# Shaping a minibinder for ubiquitin-like protein 5

Our target is ubiquitin-like protein 5 from Neoptera.

Target sequence: MLEITCNDRLGKKVRVKCNPDDTIGDLKKLIAAQTGTHWEKIVLKKWYTIYKDHIKLQDYEIHDGMNLELYYQ

Starting binder: SVHIEFKPKKPYSKEELLAIYKEAQENLDKILDPKISLEEKKNIVYAMSDKYFSAESSELARKALKEAPEAKTANSIQLNMMDKIGKAIEQ

Modelled complex:
Amino acid sequence: MLEITCNDRLGKKVRVKCNPDDTIGDLKKLIAAQTGTHWEKIVLKKWYTIYKDHIKLQDYEIHDGMNLELYYQ
Amino acid sequence: SVHIEFKPKKPYSKEELLAIYKEAQENLDKILDPKISLEEKKNIVYAMSDKYFSAESSELARKALKEAPEAKTANSIQLNMMDKIGKAIEQ
């Protein structure tokens, strides 16, 4: 079980509990459920890395307490 | 998960670090592709390490992949390099 904080451009924080086996797409769906947005509109980034939907969180080594950048397209 | 303290070969400019990070992202995308063989993933990691990081860092990367020759080791090493470059950009 990981807790990930996603920060948007307006400084709003979305805290999401997920599993290392989840994909980035699964994480986007969890975020979408909390924010009332469409998951396919979500882009997740850390520094200059844009995370791809089909890759597992553990394969990007996303860890508990990590902060991600949240954008809407 | 592997942790290597990568040391850059030289003090790269911010423009150089941004270009290196873009190359690192493209390499990560290849390394995460399950269709790419482990040998090819290793060669991608070694080429990037040899190009931009110290010989000591490169030897540690080779040692880690020799001891644990699997895709997740290659992923971890690539992510270590990207973390170092990203932190350097932010300084």

All structures and binding effects here are computed estimates, and none has been tested by experiment.

## K87R

We begin on the binder's helix 4, where K87 rests against the target's W47. K87R in the binder is expected to leave affinity intact. Arginine only grazes W47, so the original contact may matter little. We keep the starting design as our reference, the best design so far.

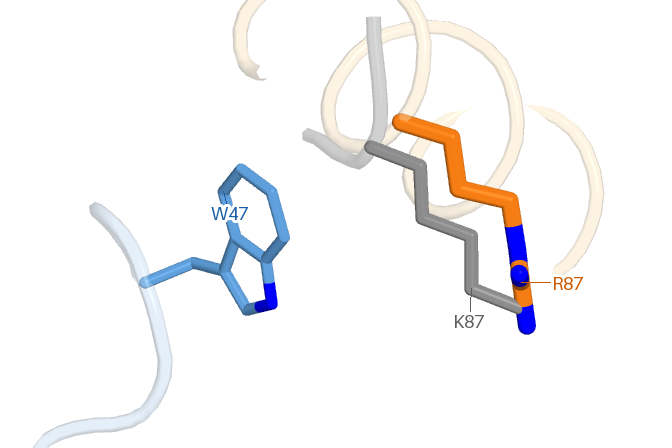
K87R beside the target's W47, with the old side chain gray, the new one orange and target residues blue. In every panel, a dashed line is a polar contact in that particular model; only those that persist from model to model count as bonds in the text.

## Q25R/L28V/L32Y/M82I

On helix 1, Q25 hydrogen-bonds to the target's T49, L28 touches Y60, and L32 meets I55, D59 and Y60. On helix 4, M82 brushes T49. With Q25R/L28V/L32Y/M82I in place, predicted binding falls sharply. No reliable pose emerges, and we cannot single out one replacement.

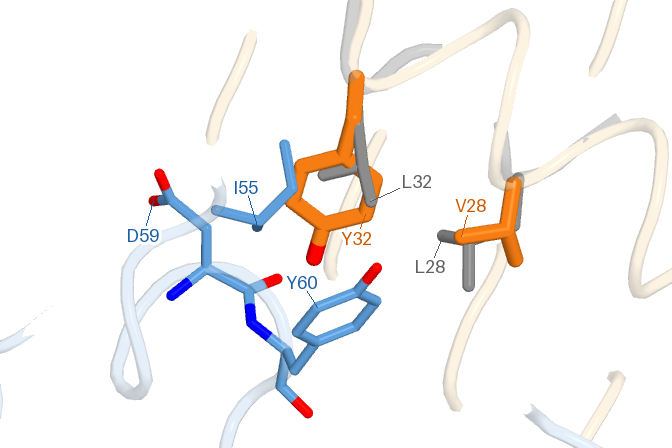
L32Y and L28V laid onto the earlier pose, near the target's I55, D59 and Y60.

## L18K

L18, on helix 1, lies against the target's Y48. In terms of predicted binding, L18K is neither a gain nor a loss. Lysine makes no lasting contact, suggesting that this packing is dispensable here. The reference stands.

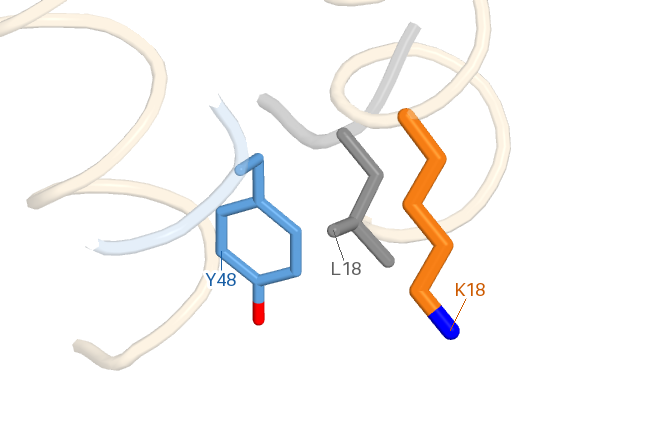
L18K beside the target's Y48.

## Y21D

One turn along, Y21 packs against the target's Y48 and hydrogen-bonds to T49. Y21D is expected to lower affinity greatly. The complex cannot be placed with confidence; a short, charged side chain probably supplies neither tyrosine's reach nor its surface.

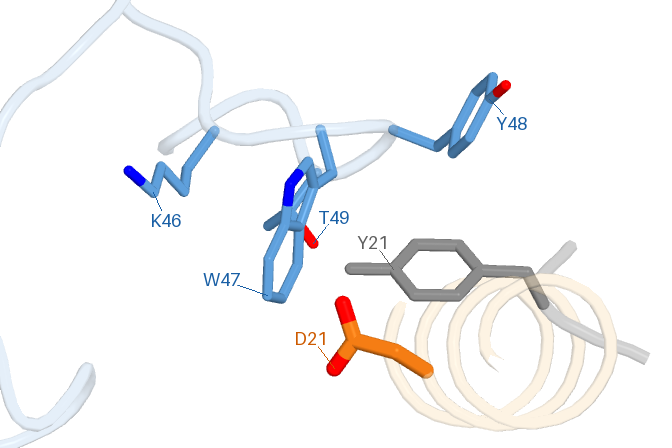
Y21D laid onto the earlier pose, near the target's K46, W47, Y48 and T49.

## Q25D

We return to Q25, which touches and hydrogen-bonds to the target's T49. With Q25D in place, predicted binding rises sharply, giving us a new reference.

The pose shifts, and D25 meets the target's K52 through packing, a backbone hydrogen bond and a salt bridge. The binder's L28, D29 and N75 gain contacts with I55, H54 and D59 respectively, while L18 and Y21 let go of Y48. Pairing an acid with lysine plausibly helps, though the whole rearrangement may contribute.

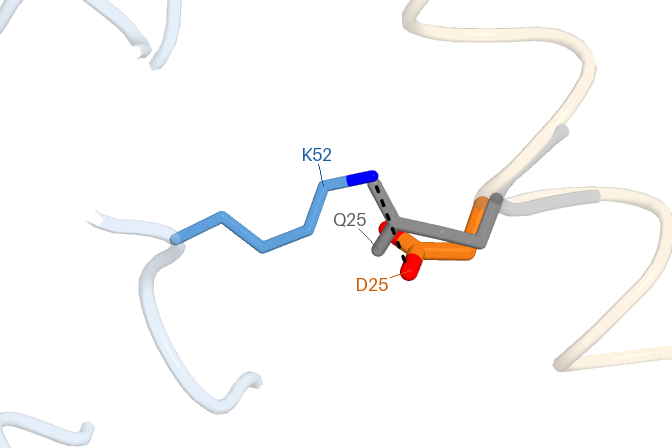
Q25D near the target's K52, with the old binder laid onto the new pose.

## N75R

N75, on helix 4, now hydrogen-bonds to the backbone of the target's D59. In terms of predicted binding, N75R is an improvement, and we carry it forward. Arginine forms salt bridges with both D59 and E61, so its length and positive charge seem to suit this acidic patch. The binder's Y21 and D83 also gain hydrogen bonds to the backbone of I50 and Y48 respectively.

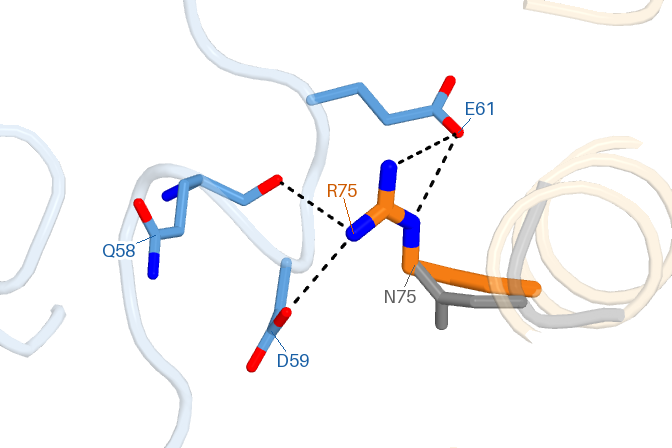
N75R among the target's Q58, D59 and E61.

## Y21N

Now consider Y21, with its bond to the target's I50 backbone. Y21N is expected to lower affinity greatly. Asparagine barely reaches Y48, and the binder's R75 and D83 lose contacts too. A short polar group apparently cannot span the gap.

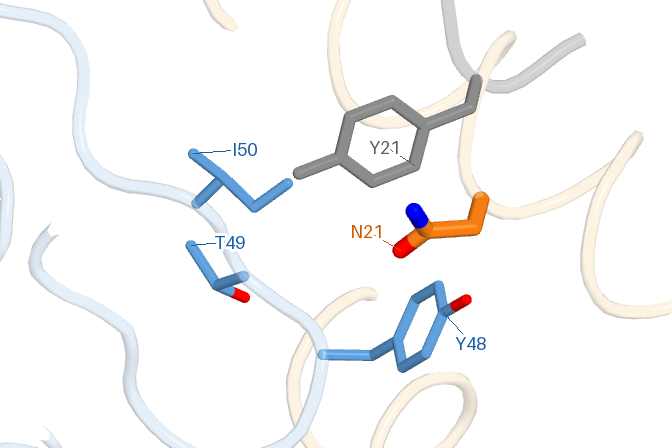
Y21N near the target's Y48, T49 and I50.

## Y21F

This step removes only the hydroxyl from that same hydrogen-bonding tyrosine. With Y21F in place, predicted binding falls sharply. The ring packs against the target's Y48 and T49, and nearby packing grows, but the I50 bond disappears, along with contacts to K52, H54 and I55. We infer that this position needs both reach and a hydroxyl, so Y21 stays.

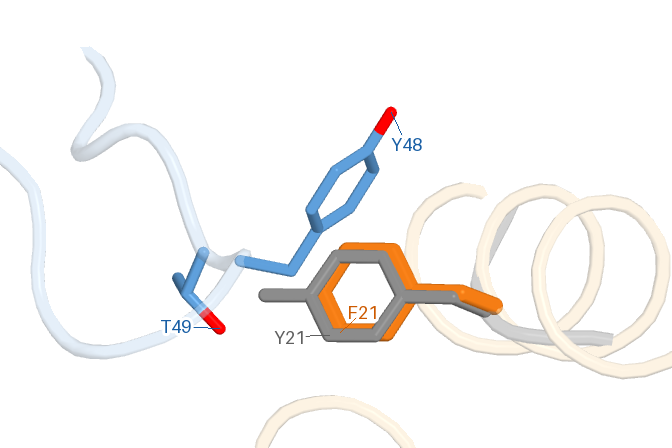
Y21F near the target's Y48 and T49, with the old binder laid onto the new pose.

## E90K

At the end of helix 4, E90 forms a salt bridge with the target's K45 and touches Y48. In terms of predicted binding, E90K is a step backward. Lysine keeps the Y48 contact and pairs with the target's E69, but the binder's D83 loses a hydrogen bond to T49. The new pairing apparently does not repay the losses.

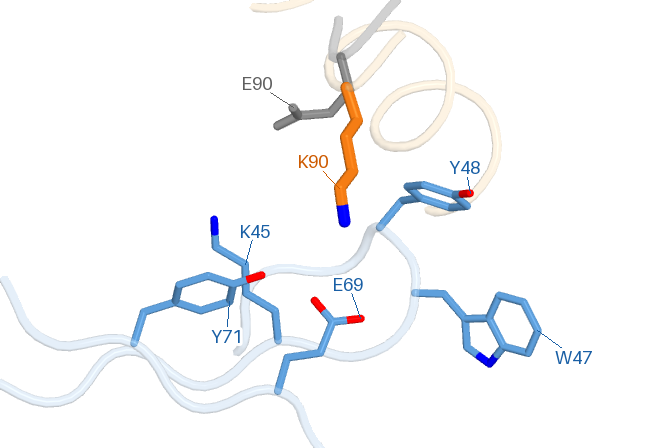
E90K among the target's K45, W47, Y48, E69 and Y71.

## L28V/S76R/K87I/E90M

Here L28 touches the target's I55 and Y60, S76 grazes E61, K87 and E90 rest on Y48, and E90 pairs with K45. L28V/S76R/K87I/E90M is expected to lower affinity greatly. Without a dependable pose, we cannot trace the cause.

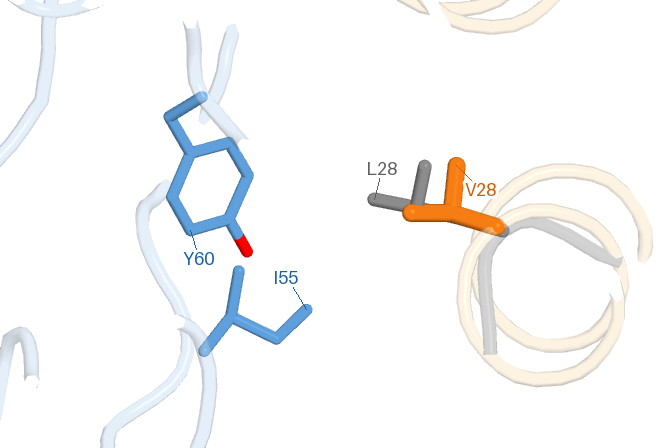
L28V laid onto the earlier pose, near the target's I55 and Y60.

## E90R

We revisit E90 and its contacts with the target's K45 and Y48. With E90R in place, predicted binding falls. Arginine still touches Y48 but puts positive charge near K45, and the binder's D83 again loses T49. Both basic replacements give up the K45 salt bridge, a likely shared cost, so glutamate stays.

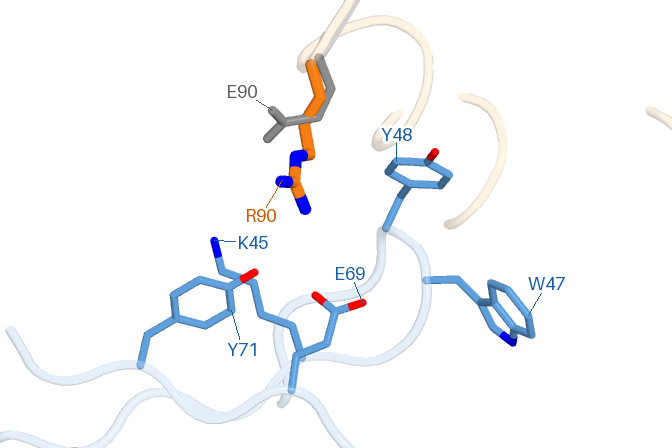
E90R among the target's K45, W47, Y48, E69 and Y71.

## D25E/K72H/R75E/S76A

D25 pairs with the target's K52 and R75 with D59 and E61, while K72 and S76 skim E61. In terms of predicted binding, D25E/K72H/R75E/S76A is a long step backward. No convincing pose appears. An acid at position 75 could repel the acidic patch, but this step does not isolate that effect.

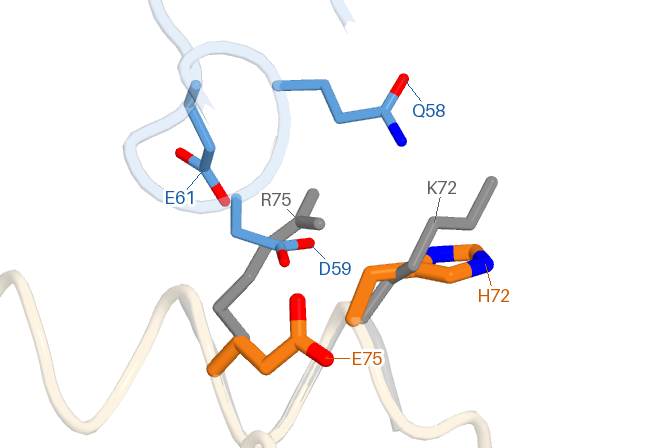
R75E and K72H laid onto the earlier pose, near the target's Q58, D59 and E61.

## E5N/A19K/L32F/Q78M

L32 touches the target's I55 and D59. E5 in a loop, A19 on helix 1 and Q78 on helix 4 have no stable target contact. E5N/A19K/L32F/Q78M is expected to raise affinity, and all four enter the reference.

Only F32 touches the target, adding Y60, which may suit its larger aromatic surface. The pose also shifts: the binder's L18 regains Y48, Y21 trades I50 for the K46 backbone and W47, and D25 moves from K52 to T49. The credit belongs to the set.

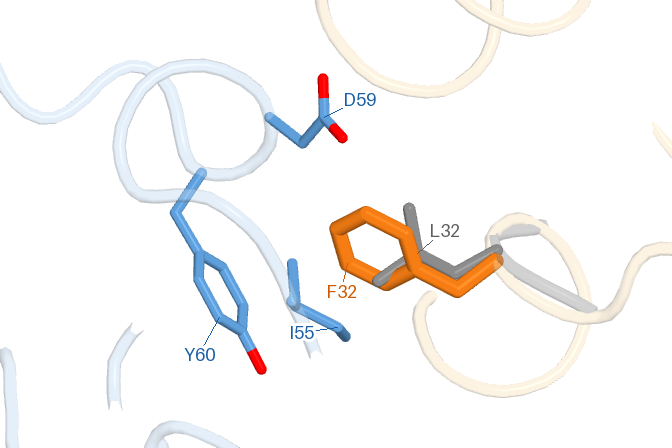
L32F near the target's I55, D59 and Y60, with the old binder laid onto the new pose.

## L18F/D25S/R75Y/E90M

Now L18 touches the target's Y48, D25 hydrogen-bonds to T49, R75 pairs with D59, and E90 touches W47 and hydrogen-bonds to Y48. With L18F/D25S/R75Y/E90M in place, predicted binding falls sharply. F18, Y75 and M90 keep packing, but S25 disengages, and the salt bridge and several hydrogen bonds vanish. Those polar losses together may explain the drop.

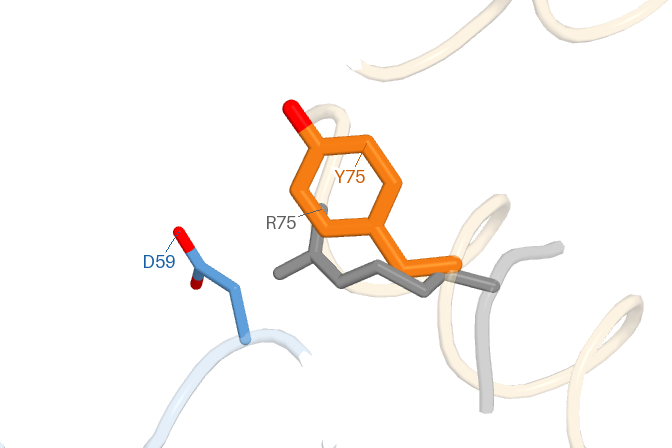
R75Y beside the target's D59.

## D29H

D29, on helix 1, forms a salt bridge with the target's K52. In terms of predicted binding, D29H is level with the reference, which we keep. Histidine packs against K52 and Y60 and hydrogen-bonds to Y60, perhaps offsetting the lost charge pair.

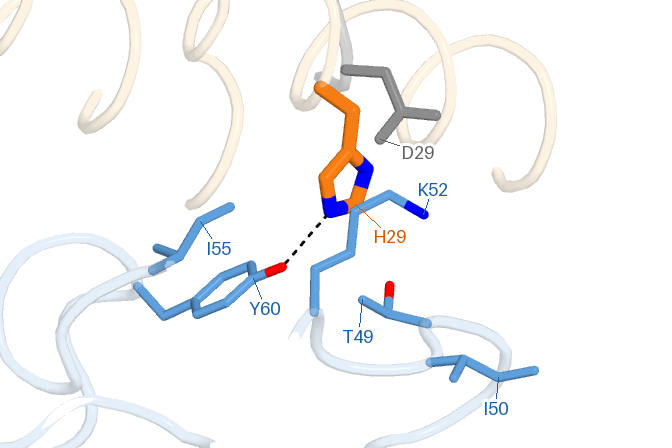
D29H among the target's T49, I50, K52, I55 and Y60.

## D29N

Here the same aspartate, paired with the target's K52, becomes an amide. D29N is expected to lower affinity greatly. Asparagine only brushes K52 and H54, and the pose shifts: the binder's D25 takes over K52, while L18 and Y21 lose contacts around K46 to Y48. Unlike histidine, asparagine seems to offer little in exchange for the salt bridge.

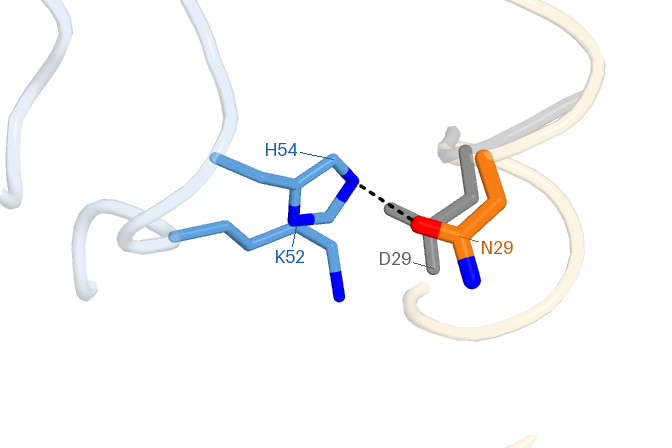
D29N near the target's K52 and H54, with the old binder laid onto the new pose.

## What this target wants

Our best design carries E5N/A19K/Q25D/L32F/N75R/Q78M. Its modelled interface is confident, and it is predicted to bind far better than the start.

Final binder: SVHINFKPKKPYSKEELLKIYKEADENLDKIFDPKISLEEKKNIVYAMSDKYFSAESSELARKALKEAPEAKTARSIMLNMMDKIGKAIEQ

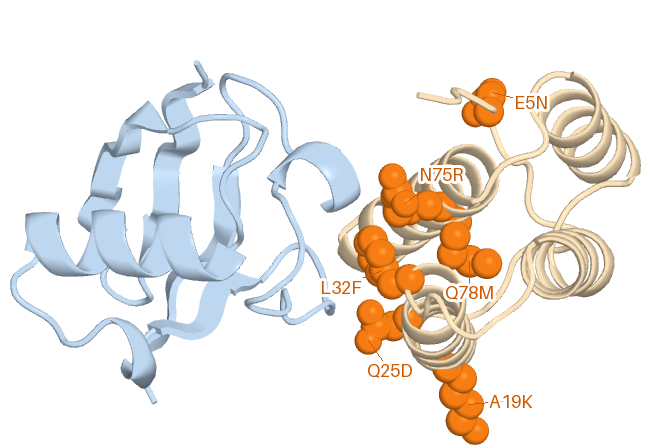
The final complex, target pale blue and binder pale orange, with side chains that differ from the start as orange spheres.

On the binder's helix 1, the predictions favor tyrosine at 21, offering a ring and a hydroxyl to the target's K46 to T49 loop, and aspartate at 25, near T49 and K52. Position 29 takes aspartate to pair with K52, or histidine with compensating contacts. Phenylalanine at 32 covers I55, D59 and Y60, though its benefit is not isolated.

On helix 4, they favor arginine at 75, facing the target's D59 and E61, and glutamate at 90, beside K45, W47 and Y48. The binder's S76, L79, D83 and I89 complete the interface but are never varied alone, while positions 18 and 87 each tolerate the one replacement tried singly.

The predictions advise against shortening Y21 or removing its hydroxyl, against asparagine at 29, and against positive charge at 90.